# Antibody side chains at the surface of an integrase domain

The target was the AP2-like integrase N-terminal domain-containing protein from Streptosporangiaceae, possibly just one domain of it.

Target sequence: MNLSYDVKLWEIKRNQSSKAPSYVVRWAVGRKERSRSFRTKALAESFLSDLRQAAKRGEAFDIDTGLPVSIAQSKKT

Starting antibody Fv: VH: EVQLVESGGGLVQPGGSLRLSCAASGFTISDNDISWVRQAPGKGLEWVSLITRFGNTYYADSVKGRFIISRDNSKNTLYLQMNSLRAEDTAVYYCARDNDHLAMDVWGQGTTVTVSS VL: DIQLTQSPSFLSASVGDRVTITCRASQGIGYLLAWYQQKPGKAPKLLIYGASNLQSGVPSRFSGSGSGTEFKLTISSLQPEDFATYYCQQVLRVIGNTFGQGTRLEIK

Modelled complex:
Amino acid sequence: MNLSYDVKLWEIKRNQSSKAPSYVVRWAVGRKERSRSFRTKALAESFLSDLRQAAKRGEAFDIDTGLPVSIAQSKKT
Amino acid sequence: EVQLVESGGGLVQPGGSLRLSCAASGFTISDNDISWVRQAPGKGLEWVSLITRFGNTYYADSVKGRFIISRDNSKNTLYLQMNSLRAEDTAVYYCARDNDHLAMDVWGQGTTVTVSS
Amino acid sequence: DIQLTQSPSFLSASVGDRVTITCRASQGIGYLLAWYQQKPGKAPKLLIYGASNLQSGVPSRFSGSGSGTEFKLTISSLQPEDFATYYCQQVLRVIGNTFGQGTRLEIK
Repeated sequence: MNLSYDVKLWEIKRNQSSKAPSYVVRWAVGRKERSRSFRTKALAESFLSDLRQAAKRGEAFDIDTGLPVSIAQSKKT
Repeated sequence: EVQLVESGGGLVQPGGSLRLSCAASGFTISDNDISWVRQAPGKGLEWVSLITRFGNTYYADSVKGRFIISRDNSKNTLYLQMNSLRAEDTAVYYCARDNDHLAMDVWGQGTTVTVSS
Repeated sequence: DIQLTQSPSFLSASVGDRVTITCRASQGIGYLLAWYQQKPGKAPKLLIYGASNLQSGVPSRFSGSGSGTEFKLTISSLQPEDFATYYCQQVLRVIGNTFGQGTRLEIK
């Protein structure tokens, strides 16, 4: 298991597509970049807020999932 | 050979300032997460501060607002600027590098800070 | 904040004994625990990371176990060089990154 406290978060980017807009959260843990798309700005903001709060409290992130360990381990179903 | 060497400890009066250095060899300091850990005489280990590869910094509540962790990548050296020092800051100060499981696998020998009237 | 409590705080044992030191966390930390050995006047030395992984160069008589809130360090046959103070550390959160209070292991 590869872990890091080293987290970088970017502003949400709105992608306008031919069918529907999406809202992309981009972040990095250590040297590994991640992205996740959401149908609404509210969903993207909620997800980014969770990552930001975990990073602010110095929580360990799993480099392989890109998620805080507490969120990654609790989401096992 | 991977090594960390602390320096800059000494005797200082309460309210004074001191800057500790941690020189790294055998690895690049900016590629690693590195902490300061202290140990008061006869007491246990206390984590103090961390700087990550991206330069994010974290502090223990007991030192937040008084201590500043930084690094100079051209000198491969970590620093701890300690301001508004108190008697309870008296300790041996170590720098330590995290492994990929966030355990501290490389430690320096420590440098002693004494805060006394 | 996450608090770590080691038991016992002090242990007297003989060469050849099997020794177990316990670290209990105030909340679940998964496997995110490390163990260190420290001798007087020396820096700590990493023994175990991730609750049960033996650090390179550490003798196989040292082992770690546990998850969640209760963790153990075991020395299967105590050697003269093992008399030291032992610390656990949780690494789930660096803020409040708390070492246990230590267990001093002395010769009987």

The antibody initially faced the target's N-terminal stretch from Met1 to Lys8, the region around Gly30 and Arg31, the segment from Ala55 to Ala60, and Val69. Antibody residues carry H: for heavy chain or L: for light chain, numbered sequentially along each; unprefixed residues belong to the target. All structures were predicted, and every binding outcome was computed from them, not measured.

## Design 1

Swapping H:Thr52 to Phe, H:Arg53 to His, H:Leu102 to Trp and L:Leu32 to Glu within the binding region strongly disfavored predicted binding. Originally, H:Thr52 and H:Arg53 hydrogen-bonded to Asp6 and Ser4, H:Leu102 lay against Leu3, Ser4, Tyr5 and Ala60, and L:Leu32 touched Val69. Added bulk or a charge beside valine could have interfered, but no reliable pose emerged. The starting antibody remained the current lead.

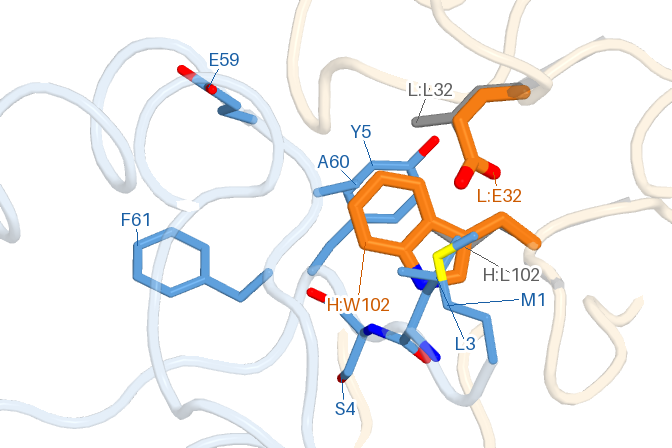
H:Leu102 to Trp and L:Leu32 to Glu, overlaid on the earlier pose near Leu3, Tyr5 and Ala60, with old side chains gray, new ones orange and target residues blue. In every panel, a dashed line is a polar contact in that particular model; the text follows the consensus of the predictions, so the two can differ.

## Design 2

Put simply, H:Arg53 to Trp made the antibody stick less tightly in the prediction. The flexible CDR-H2 arginine had hydrogen-bonded to Ser4. A large, rigid ring may have suited this polar spot poorly, although the variant's placement was too uncertain to tell.

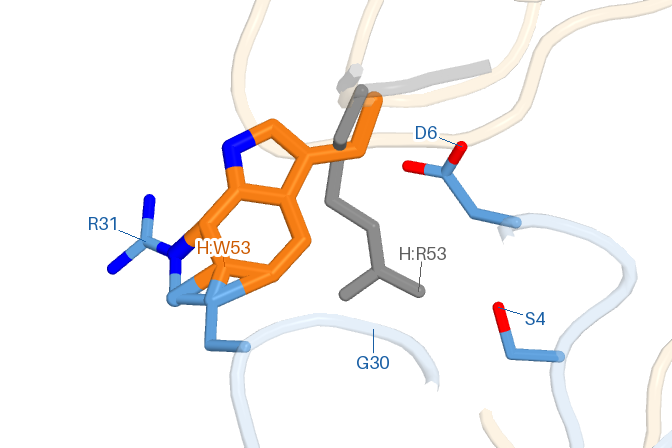
H:Arg53 to Trp near Ser4, Asp6 and Arg31.

## Design 3

With H:Leu102 to Ile installed, the antibody was predicted to be a far inferior binder. It had no dependable pose. Isoleucine is as large as leucine but branches closer to the backbone, suggesting that shape mattered where CDR-H3 met Leu3 and Tyr5.

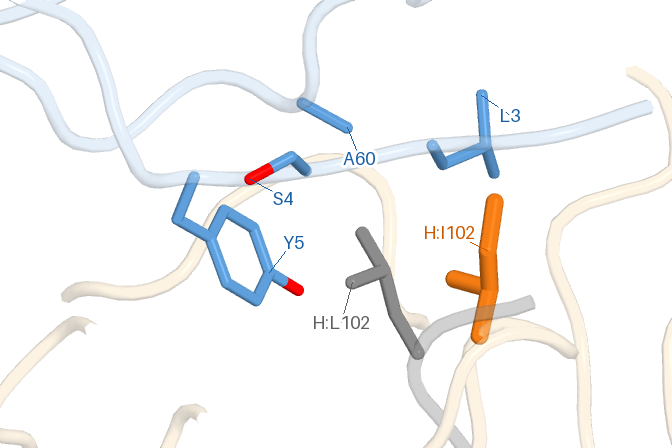
H:Leu102 to Ile, overlaid on the earlier pose beside Leu3, Ser4, Tyr5 and Ala60.

## Design 4

H:Tyr58 to Phe seemed to enhance predicted affinity. Removing the hydroxyl cost this CDR-H2 residue its hydrogen bond to the Ala55 backbone, while the ring stayed against Gly58. That bond may not have repaid the cost of stripping water from the hydroxyl. This design became the current lead.

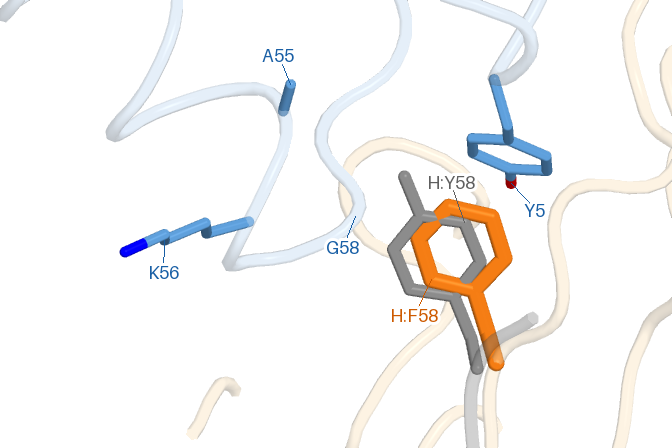
H:Tyr58 to Phe near Tyr5, Ala55 and Gly58.

## Design 5

L:Leu92 to Gly made predicted binding weaker. This CDR-L3 position kept its backbone hydrogen bond with Ala60 but lost its packing against Glu59 and Val69, so the leucine probably supplied useful nonpolar surface. Elsewhere, H:Phe58 shifted from Gly58 to Tyr5, H:Phe54 lost its backbone bond to Asp6, and H:Leu102 left Ala60.

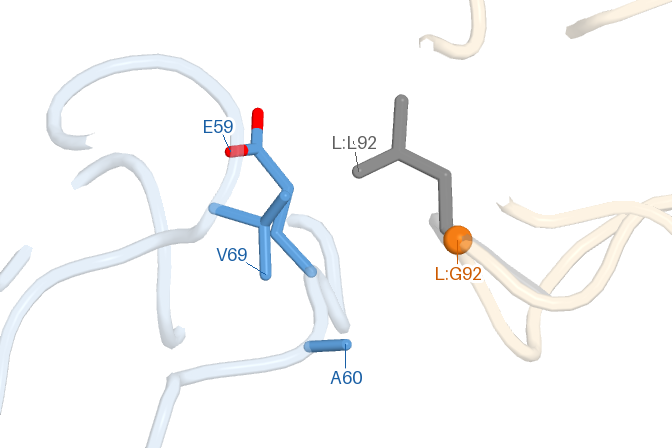
L:Leu92 to Gly beside Glu59, Ala60 and Val69.

## Design 6

Together, H:Asp31 to Tyr, H:Phe58 to Tyr, H:His101 to Val and L:Ile95 to Ser heavily disfavored modelled binding. H:Tyr58 and L:Ser95 formed hydrogen bonds to the backbones of Tyr5 and Arg57. However, the isoleucine's packing on Arg57 disappeared, as did the histidine's bond to Met1 and the aspartate's faint contact with Arg31. The new bonds apparently could not compensate, though no single swap could be blamed.

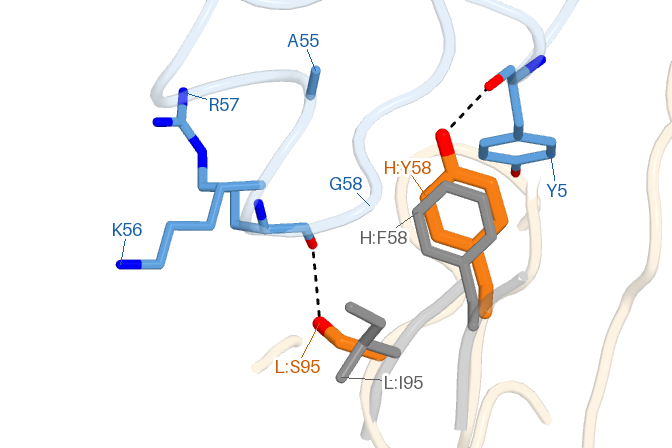
H:Phe58 to Tyr and L:Ile95 to Ser near Tyr5, Arg57 and Gly58.

## Design 7

Put simply, L:Gly30 to Tyr gave a tighter predicted grip on the target. The CDR-L1 glycine had only grazed Gln73, whereas tyrosine lay across Val69, Ser70 and Gln73. Its broad ring probably covered helical surface that glycine left bare. L:Tyr31 also reached Gln73, although L:Leu32 lost contact with Leu3. This design, retaining H:Phe58, became the current lead.

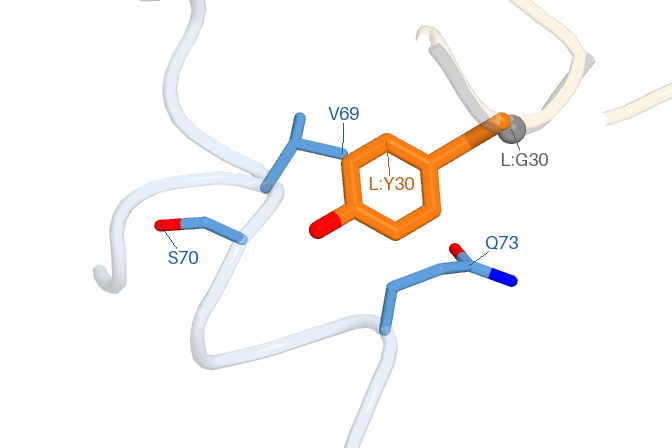
L:Gly30 to Tyr with Val69, Ser70 and Gln73.

## Design 8

With H:Leu50 to Asn, H:Asp100 to Glu, H:His101 to Tyr and L:Tyr30 to Leu installed, the antibody was expected to be a much poorer binder. H:Glu100 preserved the backbone bond with Leu3, and H:Tyr101 rested on Met1. But H:Asn50 scarcely reached Tyr5, which leucine had packed against, and L:Leu30 missed Ser70. Thinner packing was a plausible cause, though the swaps' effects could not be separated.

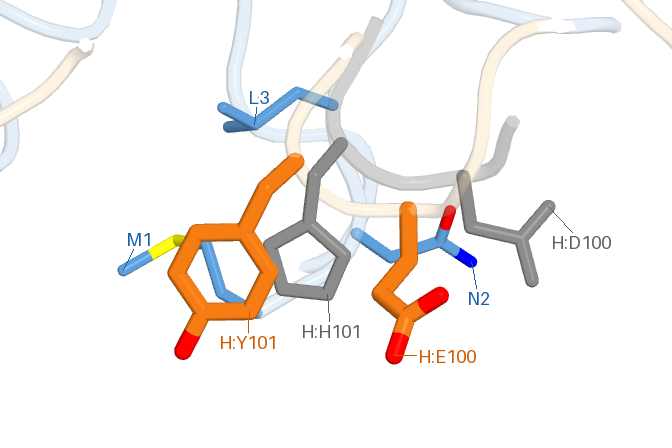
H:Asp100 to Glu and H:His101 to Tyr beside Met1, Asn2 and Leu3.

## Design 9

H:Leu102 to Thr seemed to diminish computed affinity. Packing against Leu3 and Tyr5 gave way to a glancing contact with Met1, and L:Tyr31 left Gln73. Threonine is shorter and more polar and, like isoleucine, branches near the backbone, so it probably fitted these hydrophobic neighbors poorly.

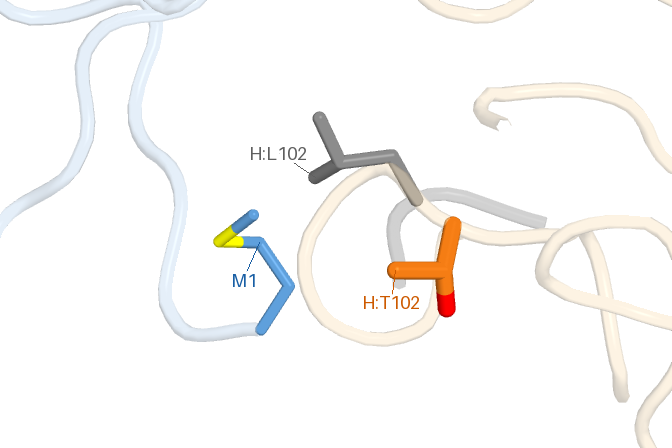
H:Leu102 to Thr near Met1, with the earlier antibody overlaid on the new pose.

## Design 10

Combining H:Phe58 to Thr, H:His101 to Tyr, H:Leu102 to Ile and L:Leu32 to Val made predicted binding much weaker. Three swaps altered side chains that had packed against Tyr5, Leu3 or Val69. The isoleucine had already fared badly alone, but without a trustworthy pose its share here was unclear.

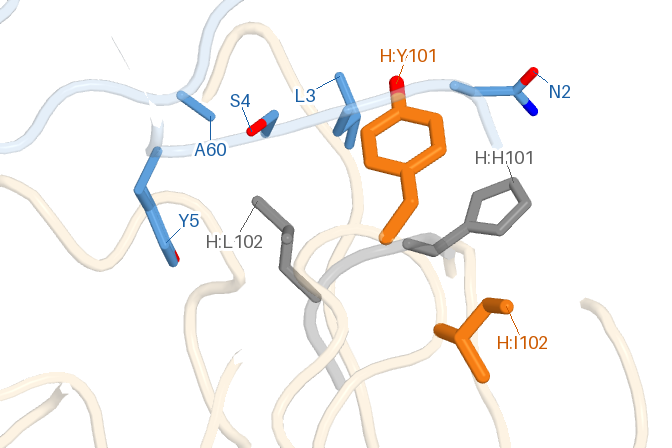
H:Leu102 to Ile and H:His101 to Tyr, overlaid on the earlier pose near Asn2, Leu3 and Tyr5.

## Design 11

H:Arg53 to Asn within the binding region had a roughly neutral influence on predicted binding. In the current lead, arginine only brushed Asp6. Asparagine made a backbone hydrogen bond to Arg31, while L:Tyr31 lost Gln73. The position apparently accepted a small polar residue and needed no positive charge. The current lead kept its arginine.

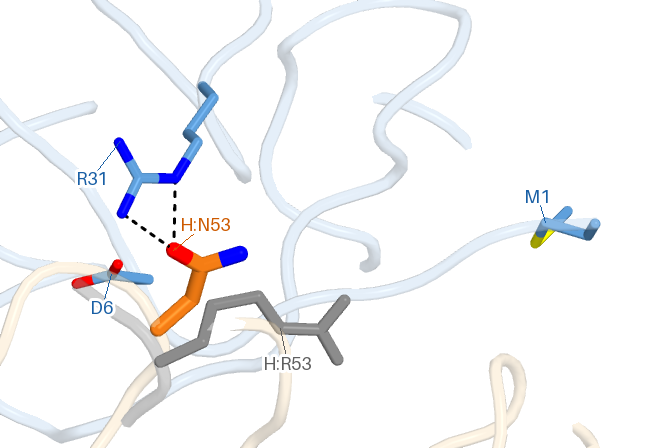
H:Arg53 to Asn near Met1, Asp6 and Arg31.

## Design 12

Put simply, H:Leu102 to Val loosened the predicted hold on the target. Valine still touched Leu3 and Tyr5, so the contacts alone did not explain the loss. As with isoleucine and threonine, branching next to the backbone may have given a poorer fit.

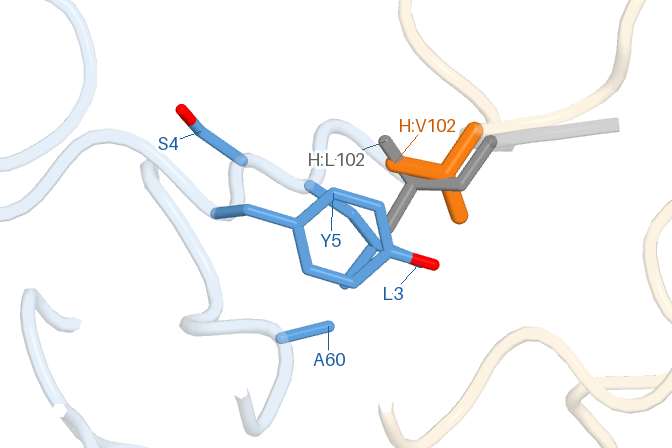
H:Leu102 to Val beside Leu3, Tyr5 and Ala60.

## Design 13

With L:Leu32 to Tyr installed, the modelled antibody was a markedly inferior binder. The CDR-L1 tyrosine kept leucine's contact with Val69, added Met1 and Leu3, and hydrogen-bonded to Gln73. These gains left the outcome unexplained, although the larger ring may have crowded the interface.

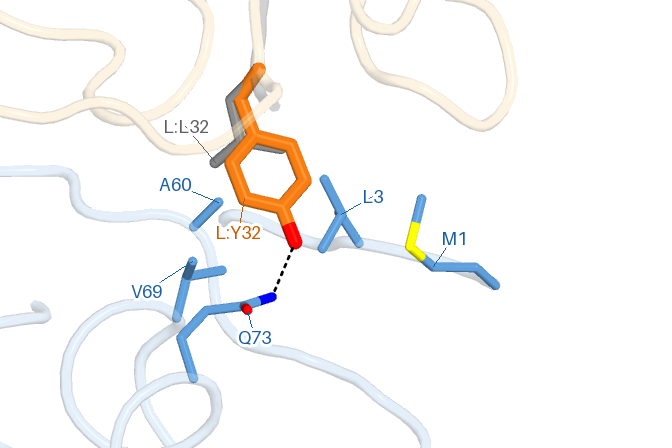
L:Leu32 to Tyr among Met1, Leu3, Val69 and Gln73.

## Design 14

H:Arg53 to Tyr, H:Phe54 to Leu, H:Leu102 to Ala and L:Tyr30 to Asp together seemed to diminish predicted affinity sharply. No convincing pose was found. The swaps shrank side chains that had met Gly30 and Arg31, Leu3 and Tyr5, and the Val69 helix, where they also introduced a charge. Their individual effects remained unknown.

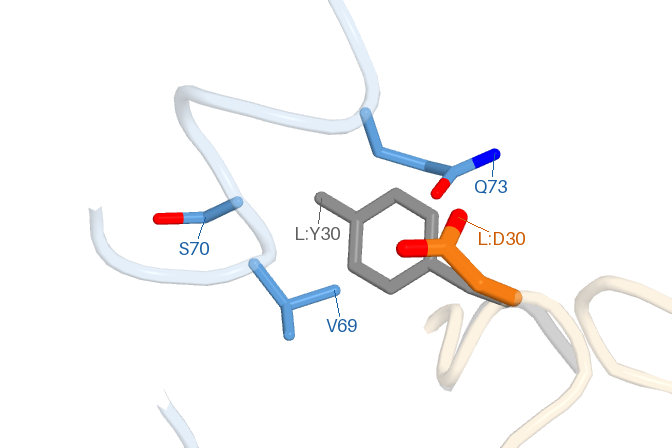
L:Tyr30 to Asp, overlaid on the earlier pose beside Val69, Ser70 and Gln73.

## Design 15

H:Leu50 to Phe made computed binding far weaker. Both side chains packed against Tyr5, and the loss of L:Tyr31's contact with Gln73 hardly explained so large a drop. The space beside Tyr5 may have suited leucine's shape better than a rigid ring.

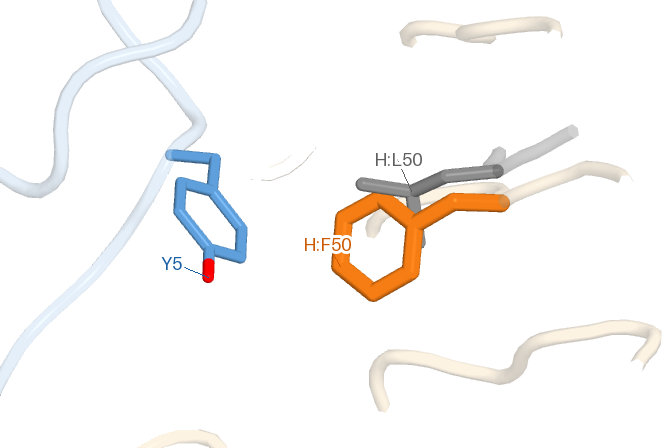
H:Leu50 to Phe beside Tyr5.

## Design 16

Swapping H:Ile34 to Met, H:Phe54 to Leu, L:Tyr31 to Ser and L:Val94 to Tyr favored predicted binding. L:Tyr94 preserved valine's packing on Tyr5 and Gly58 and its backbone bond with Gly58, perhaps covering more surface. H:Leu54 kept Gly30 and Arg31 but released Asp6, against which H:Asn56 now packed. L:Ser31 gave up Gln73, and position H:34 had no stable target contact before or after. L:Leu32 regained Leu3, and L:Arg93 reached Gly58. No swap could be credited alone, but all four entered the current lead.

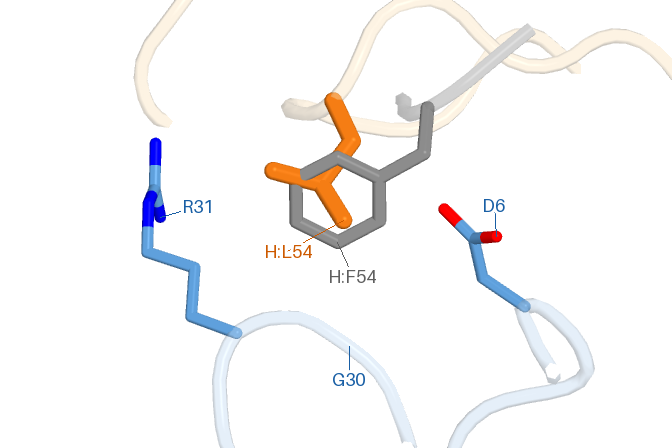
H:Phe54 to Leu near Asp6, Gly30 and Arg31.

## What the predictions favored

Design 16 was the best overall, combining its four swaps with H:Phe58 and L:Tyr30. It had a confidently modelled interface and far better predicted binding than the starting antibody.

Final sequence: VH: EVQLVESGGGLVQPGGSLRLSCAASGFTISDNDMSWVRQAPGKGLEWVSLITRLGNTFYADSVKGRFIISRDNSKNTLYLQMNSLRAEDTAVYYCARDNDHLAMDVWGQGTTVTVSS VL: DIQLTQSPSFLSASVGDRVTITCRASQGIYSLLAWYQQKPGKAPKLLIYGASNLQSGVPSRFSGSGSGTEFKLTISSLQPEDFATYYCQQVLRYIGNTFGQGTRLEIK

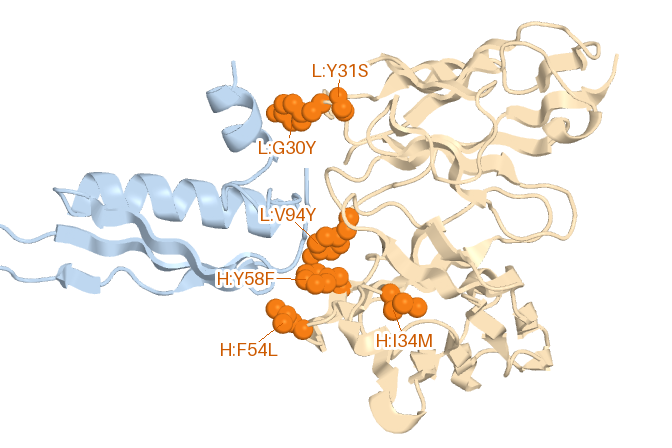
The final complex, with the target pale blue, the antibody pale orange and side chains differing from the start as orange spheres.

The predictions favored closely fitted hydrophobic side chains around Leu3 and Tyr5: leucines at H:50 and H:102, and phenylalanine at H:58. Around Val69, they favored tyrosine at L:30 and leucines at L:32 and L:92. Backbone hydrogen bonds from H:Asp100, L:Val91, L:Leu92 and L:Tyr94 secured Leu3, Tyr5, Ala60 and Gly58, while polar H:Thr52 and H:Asn56 bonded to Asp6, though these bonds were never tested in isolation.

The swaps to avoid, by these predictions, were isoleucine, valine or threonine at H:102, glycine at L:92, and large rings at H:50, H:53 or L:32. An aromatic ring helped where it covered bare target surface, but extra contacts or hydrogen bonds alone did not ensure stronger predicted binding.